# Binder design review: a Shewanella Fis family regulator

The target is a putative Fis family transcriptional regulator from Shewanella, possibly a single domain of it.

Target sequence: MKKSDKKIEHNIREALTQVCETALENVEGFEWLTHRVHYGNVAGSIQITCVFGSSSELSSAKSAQHDEYLYQLIKLALSSIDIDIKDIKRHVSFECEDPYTKSKRTLCDVSDLA

Starting minibinder sequence: SNPMEEMIREKIIRWYRRKGLEVESMEVELAFTREEGGYLYIYFDAFVRLKGEEDEVYPFIMIFRVDLKTGKYELLN

Predicted complex (target, then binder):
């Protein structure tokens, strides 16, 4: 990986971290995202997958137009690092983690970290 | 391995398994932390390679929140 590719990847991760934080606060059922990119054509190749906890939460989010919200949030975040996407919907997909039930959150104690 | 990294690995591996995919390797790195309002937020990058497509890396952003008053923590995503 070239030095310039590492900087671009770092900037993408920072921008998408802000998307993730904002989505966790404002989009019920949103859990995480991942991306892939080819450094020879960043704007043309970037693909972001947004994952919801369940299919019912994803359905509810689409009914509330949270998919449109996420499209714009991601587009703006990428634009802030000079990645201009013309058709953001070609670059973002939505999936769910569990079609039946949401995974339980686990509350742990820092003493487990030693 | 530490429990935070184990939680990340389990969640991501399970998600790929449901899609019919197998994780070949995963590198989990602390990215940064920030403190806000009595909470410590711990950000990890997880870099995943899938079996059969090892030339592709899939980064995940995983966020823990630690309540500094109680010493309890949880994975937010």
């Amino acid at each position: 990986m070239k030095k310039s590719d590492k900087k671009i990847e770092h900037n993408i991760r920072e921008a998408l971290t802000q998307v993730c934080e904002t989505a966790l606060e404002n989009v019920e059922g949103f859990e995480w995202l991942t991306h892939r990119v080819h450094y020879g054509n960043v704007a043309g190749s970037i693909q972001i997958t947004c994952v919801f906890g369940s299919s019912s939460e994803l359905s509810s989010a689409k009914s509330a137009q949270h998919d449109e919200y996420l499209y714009q949030l991601i587009k703006l975040a990428l634009s802030s690092i000079d990645i201009d996407i013309k058709d953001i919907k070609r670059h973002v997909s939505f999936e769910c983690e569990d079609p039946y039930t949401k995974s339980k959150r686990t509350l742990c104690d820092v003493s487990d970290l030693a | 391995s530490n429990p935070m990294e184990e939680m990340i690995r389990e969640k991501i591996i399970r998600w790929y398994r449901r899609k019919g995919l197998e994780v070949e390797s995963m590198e989990v790195e602390l990215a940064f932390t920030r403190e806000e309002g009595g909470y410590l937020y711990i950000y990890f990058d997880a870099f995943v390679r899938l079996k059969g497509e090892e030339d592709e890396v899939y980064p995940f952003i995983m966020i823990f929140r630690v309540d500094l008053k109680t010493g309890k923590y949880e994975l937010l995503n």

All structures and effects on binding described here are computed predictions, not laboratory measurements.

## The binder's first helix and central strands

Step 1 changes binder methionine 4 to phenylalanine and lysine 19 to leucine, and predicted binding is weaker than for the starting design, which remains the reference. Both sit in the first helix. Phe4 rests on target Leu113 as methionine does, but uncharged Leu19 gives up the salt bridge to target Glu95 and finds no steady partner. That loss is a plausible cause, though binder Met7 and Tyr73 also lose some packing near the target's C-terminus.

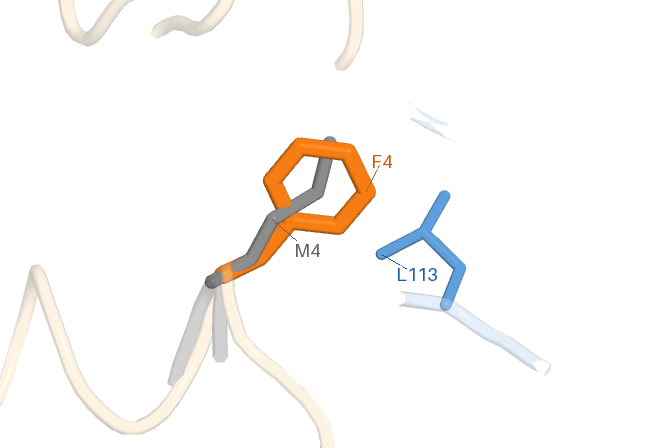
Methionine 4 to phenylalanine beside target Leu113, with the old side chain gray, the new one orange and target residues blue. In every panel, a dashed line is a polar contact in that particular model; the text goes by what most predictions agree on, which may be fewer bonds.

Step 2 swaps binder tyrosine 43 to leucine and aspartate 45 to lysine, and computed binding goes down sharply, with no reliable bound arrangement. In the reference, these second-strand residues face a target helix: Tyr43 lies against Thr17 and Glu21 and hydrogen-bonds to the latter, while Asp45 pairs with Arg13. Leucine lacks the hydroxyl and lysine would bring a positive charge toward arginine, so either could be responsible.

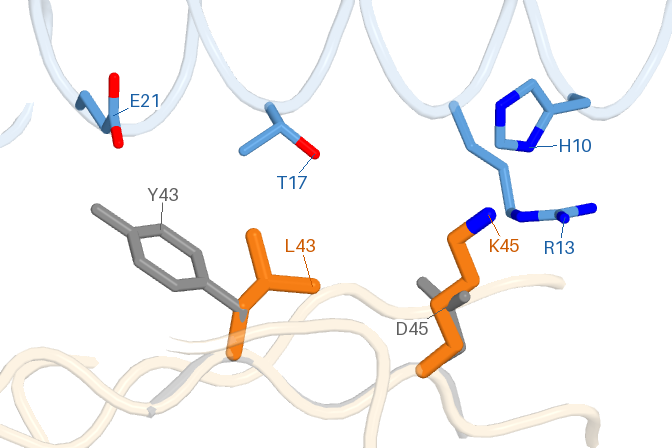
Tyrosine 43 to leucine and aspartate 45 to lysine, overlaid on the reference pose near target Arg13, Thr17 and Glu21.

With binder arginine 18 to tyrosine and lysine 72 to aspartate, step 3 leaves predicted binding about level, and the reference stays. Helical Tyr18 lies against target Glu97 and Asp98, replacing a backbone hydrogen bond to the former and a salt bridge to the latter. In the fourth strand, Asp72 loses the salt bridge to target Asp109 and only grazes Leu107. These ion pairs appear dispensable, unless one swap offsets the other.

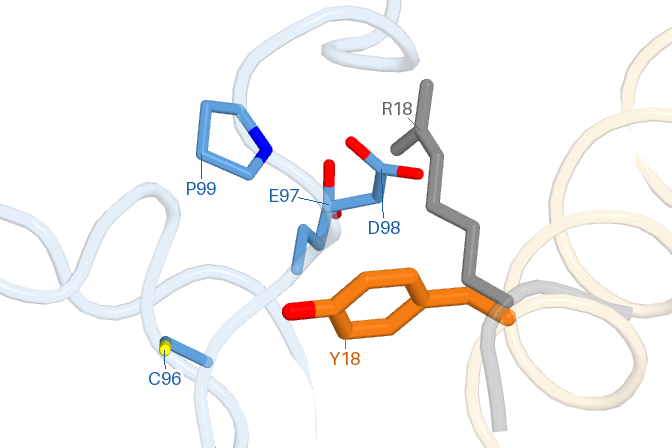
Arginine 18 to tyrosine beside target Glu97 and Asp98.

Step 4, binder isoleucine 61 to asparagine, is predicted to destabilize the complex severely, leaving no dependable pose. From the third strand, Ile61 packs against target Leu16 and Thr17. A polar amide probably suits this greasy spot poorly, since it would shed water without finding good hydrogen-bond partners. Isoleucine is retained.

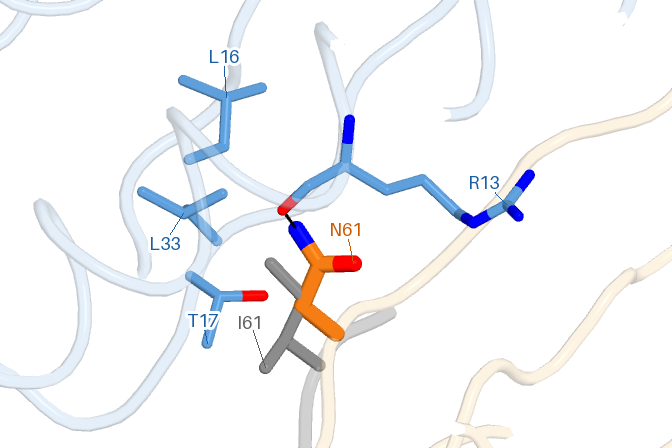
Isoleucine 61 to asparagine among target Arg13, Leu16, Thr17 and Leu33.

## The fourth strand and tail

Step 5, binder leucine 76 to isoleucine, is expected to help, and the variant becomes the reference. This tail residue makes the same backbone hydrogen bond to target Arg105 before and after, so the contacts do not explain the gain. Isoleucine's branching near the backbone may favor an extended shape that suits the bond.

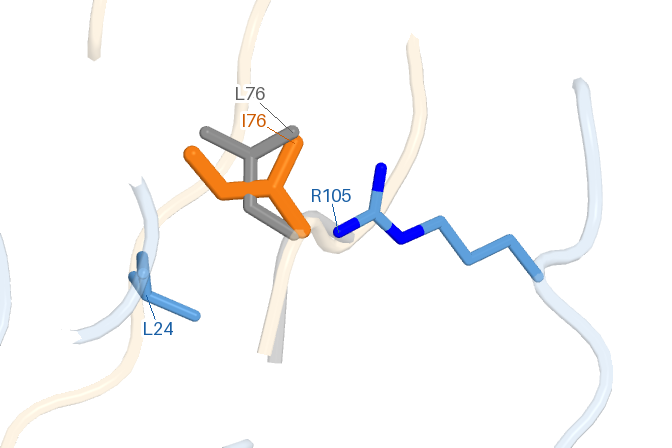
Leucine 76 to isoleucine near target Leu24 and Arg105.

In step 6, binder glutamate 74 to isoleucine and leucine 75 to tyrosine make predicted binding much weaker, and the model cannot place the binder with confidence. In the reference, which stands, Glu74 leans on target Leu107 and Leu75 just brushes Arg105 and Thr106. A larger ring at 75 might crowd the strand, but the swaps cannot be judged separately.

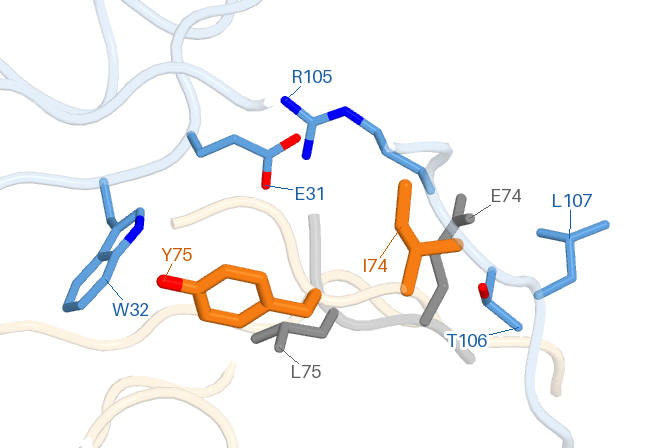
Glutamate 74 to isoleucine and leucine 75 to tyrosine near target Arg105, Thr106 and Leu107.

Step 7 takes binder glycine 71 to lysine and tyrosine 73 to phenylalanine, a pair expected to hurt badly and not kept. The backbone hydrogen bonds to target Val110 and Cys108 survive, as does the ring's packing, and Lys71 adds contact with Val110. Phe73, however, lacks the hydroxyl that bonds to target Asp112. The cost may come from that, or from losing glycine's backbone freedom.

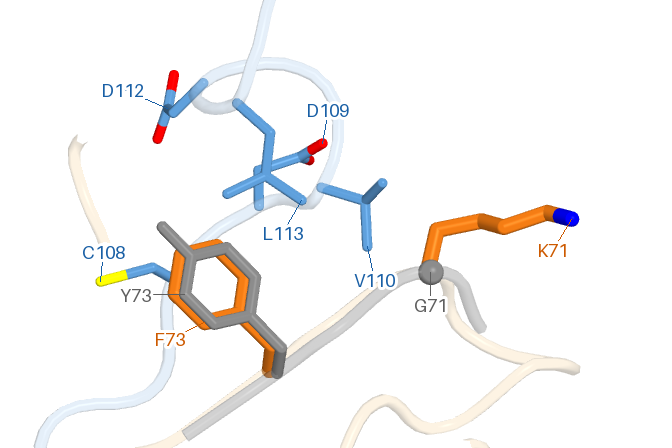
Glycine 71 to lysine and tyrosine 73 to phenylalanine beside target Cys108, Val110, Asp112 and Leu113.

## Contacts with the target's helices and C-terminal loop

Computed binding is essentially unchanged in step 8, binder arginine 34 to histidine, so the reference holds. Arg34, on the first strand, forms a salt bridge with target Glu21, which the shorter histidine scarcely reaches. The bridge seems to add little, perhaps because water competes for both charges.

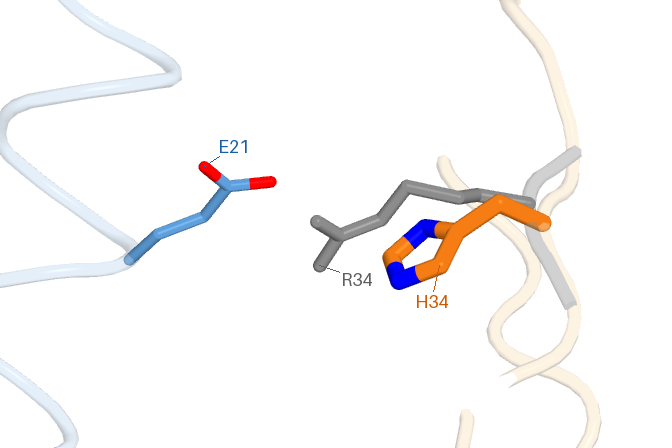
Arginine 34 to histidine beside target Glu21.

Step 9 converts binder phenylalanine 47 to methionine and glutamate 74 to methionine; computed binding goes down, and both are dropped. Met47, in the second strand, still touches target Arg13, while Met74 keeps Leu107 and adds Arg105. No packing partner disappears, so the cause is unclear. A flat ring may support arginine better than a flexible chain does, or the charge at 74 may matter.

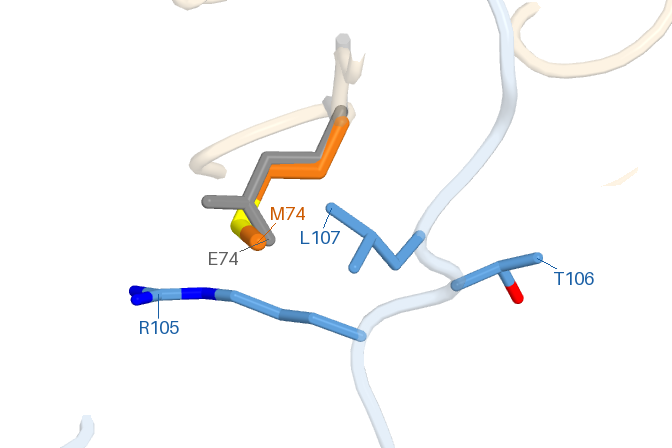
Glutamate 74 to methionine near target Arg105, Thr106 and Leu107.

Step 10, binder lysine 11 to glutamine with lysine 72 to arginine, is predicted to destabilize the complex greatly and is set aside. Lys11 reaches from the first helix to form salt bridges with target Glu31 and Glu97, whereas neutral Gln11 only hydrogen-bonds to Glu97 and touches Trp32. Arg72 stays on target Leu107 but loses Asp109. Since that bridge also vanishes in step 3 without evident cost, the missing charge at 11 is the likelier cause.

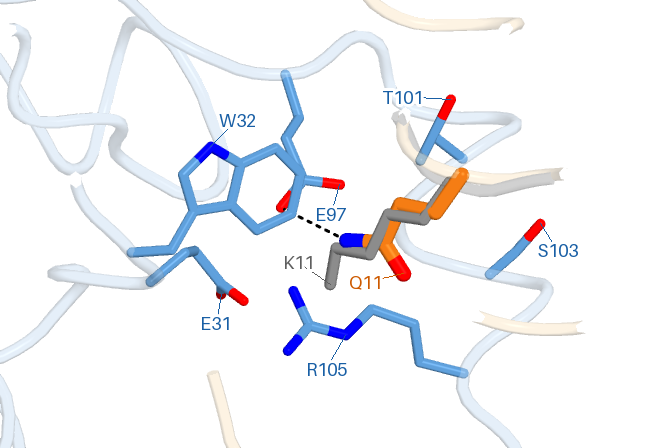
Lysine 11 to glutamine near target Glu31, Trp32 and Glu97.

Binder lysine 72 to tryptophan, alone in step 11, gives weaker predicted binding and is not adopted. The indole lies on target Leu107 and Cys108, and the Asp109 salt bridge is gone. Given step 3, awkward bulk may matter more here than the lost charge.

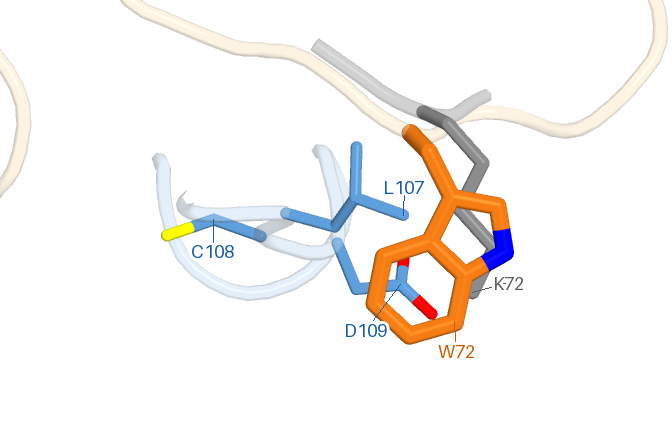
Lysine 72 to tryptophan beside target Leu107, Cys108 and Asp109.

## Around target Trp32

Computed binding falls steeply in step 12, binder asparagine 77 to phenylalanine, and no credible pose emerges. The terminal Asn77 tucks against target Leu24 and Glu31, and a large nonpolar ring may simply not fit there. The reference keeps asparagine.

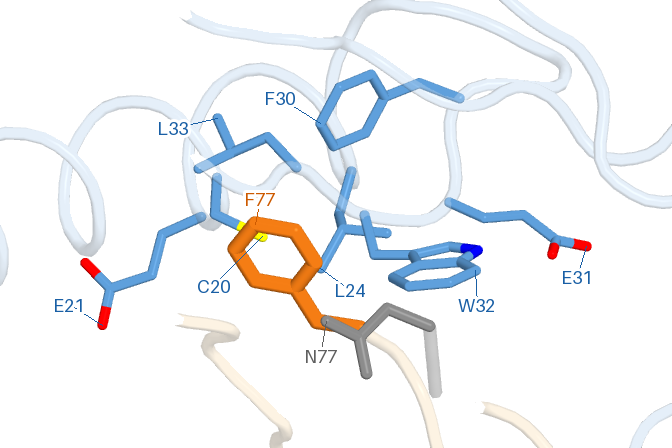
Asparagine 77 to phenylalanine, overlaid on the reference pose near target Leu24, Glu31 and Trp32.

Step 13 changes binder tryptophan 15 to arginine, which is expected to hurt and is not carried forward. Helical Trp15 covers target Trp32, Val51, Glu95 and Glu97 and hydrogen-bonds to the Cys96 backbone. Arginine still touches Trp32 and Val51 and gains a salt bridge to Glu95, but loses the Cys96 bond and Glu97 packing; binder Lys11 also lets go of Glu97. The new ion pair apparently cannot replace the broad ring.

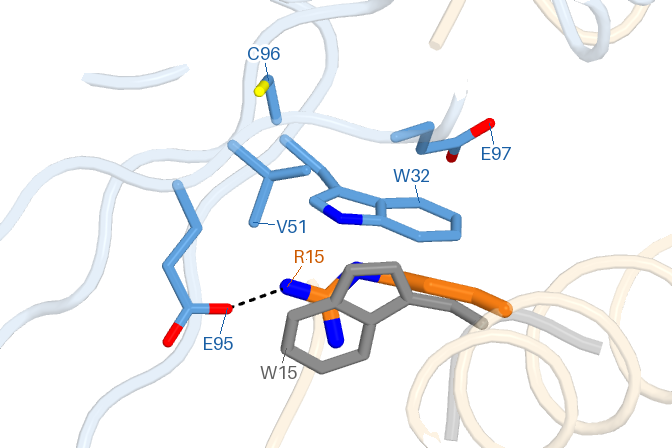
Tryptophan 15 to arginine among target Trp32, Val51, Glu95, Cys96 and Glu97.

## The target's His35–Arg36 strand and acidic patches

Step 14 swaps binder glutamate 56 to isoleucine and lysine 72 to leucine; predicted binding is stronger, making this the reference. In a loop, Ile56 packs against target Arg36, which glutamate hardly meets, and nearby binder Tyr58 gains a hydrogen bond to that arginine. Leu72 rests on target Leu107 and Asp109 without a salt bridge. Both may benefit from the nonpolar portions of charged side chains, but neither can be credited alone.

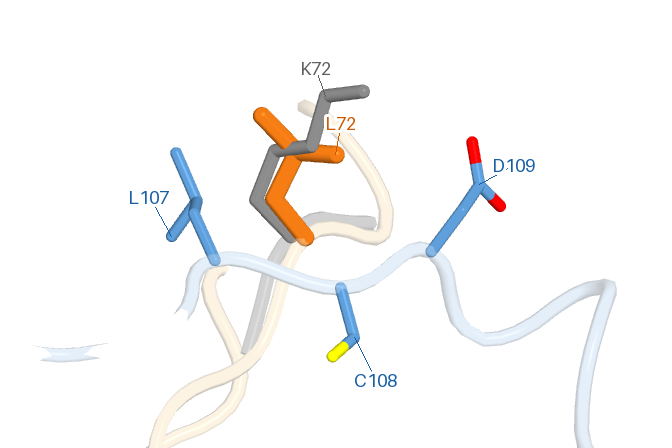
Lysine 72 to leucine beside target Leu107, Cys108 and Asp109.

Binder lysine 11 to tyrosine and aspartate 45 to glutamine, in step 15, make predicted binding far weaker, with no trustworthy pose, and are discarded. They remove the charges that pair with target Glu31 and Glu97 at one site and Arg13 at the other. This echoes steps 2 and 10 and suggests that these charges matter, although neither position is changed alone.

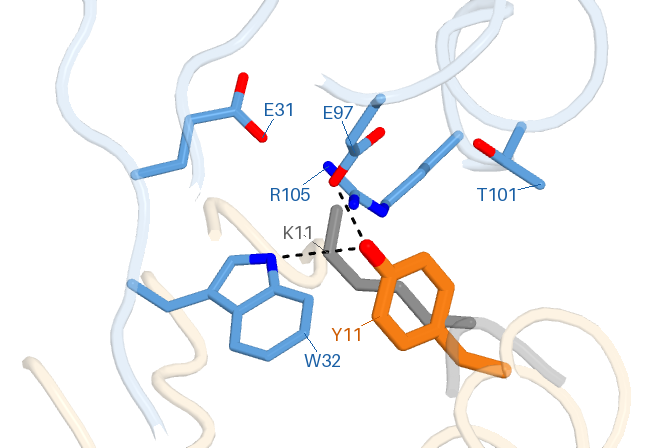
Lysine 11 to tyrosine near target Glu31, Trp32 and Glu97.

Step 16, binder proline 59 to valine and valine 66 to alanine, is predicted to stabilize the complex, and both third-strand swaps join the reference. Val59 keeps proline's packing on target Arg13 and His35 and its backbone bond to Thr34, and adds a backbone-to-backbone hydrogen bond with His35. Valine has the amide hydrogen that proline lacks, so better strand pairing is a reasonable explanation. Position 66 only skims target Val110 either way, though its contribution is not isolated.

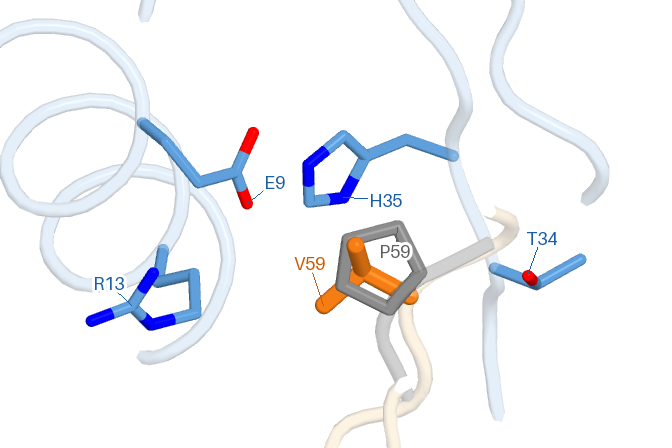
Proline 59 to valine near target Arg13, Thr34 and His35.

Step 17 changes binder lysine 19 to histidine and glutamate 74 to isoleucine, and computed binding goes down, leaving the reference in place. His19 makes only faint contact with target Glu95, losing the salt bridge, while Ile74 touches Arg105 as well as Leu107. Every variant replacing Lys19 or Glu74 fares worse, but always with a second swap present.

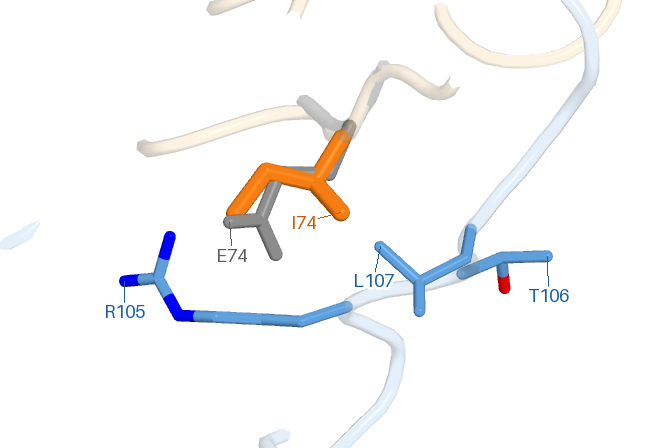
Glutamate 74 to isoleucine near target Arg105, Thr106 and Leu107.

## The whole interface

The best design carries glutamate 56 to isoleucine, proline 59 to valine, valine 66 to alanine, lysine 72 to leucine and leucine 76 to isoleucine. Its predicted binding is much stronger than the starting design's, and its interface is modelled with confidence.

Final sequence: SNPMEEMIREKIIRWYRRKGLEVESMEVELAFTREEGGYLYIYFDAFVRLKGEEDIVYVFIMIFRADLKTGLYELIN

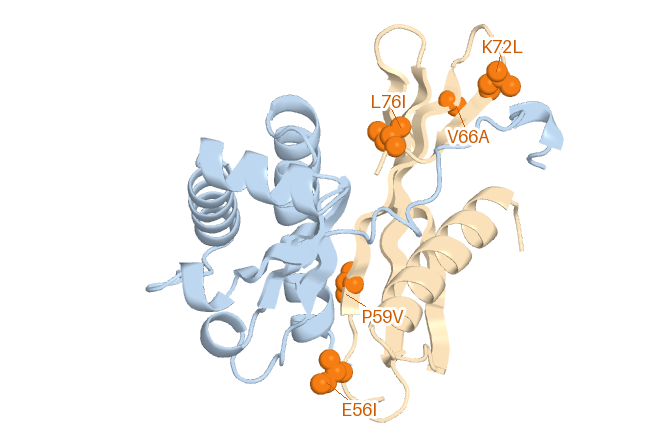
The final complex, with the target pale blue, the binder pale orange and side chains that differ from the start as orange spheres.

The predictions favor a binder that pairs its backbone with target His35, Cys108 and Val110 and packs closely around those anchors. Single swaps support hydrophobic Ile61 against target Leu16 and Thr17, aromatic Trp15 over Trp32 and Val51, compact Asn77 by Leu24, and branched Ile76 in the tail.

Paired swaps give less certain support for positive binder Lys11 and Lys19 facing the target's glutamates, negative Asp45 facing Arg13, and for keeping Tyr43, Phe47, Gly71, Tyr73 and Glu74. They also favor aliphatic side chains at binder positions 56, 59 and 72, while the salt bridges from 18, 34 and 72 look optional. The models argue against a polar residue at 61, arginine at 15, bulky rings at 72 or 77 and, probably, proline at 59.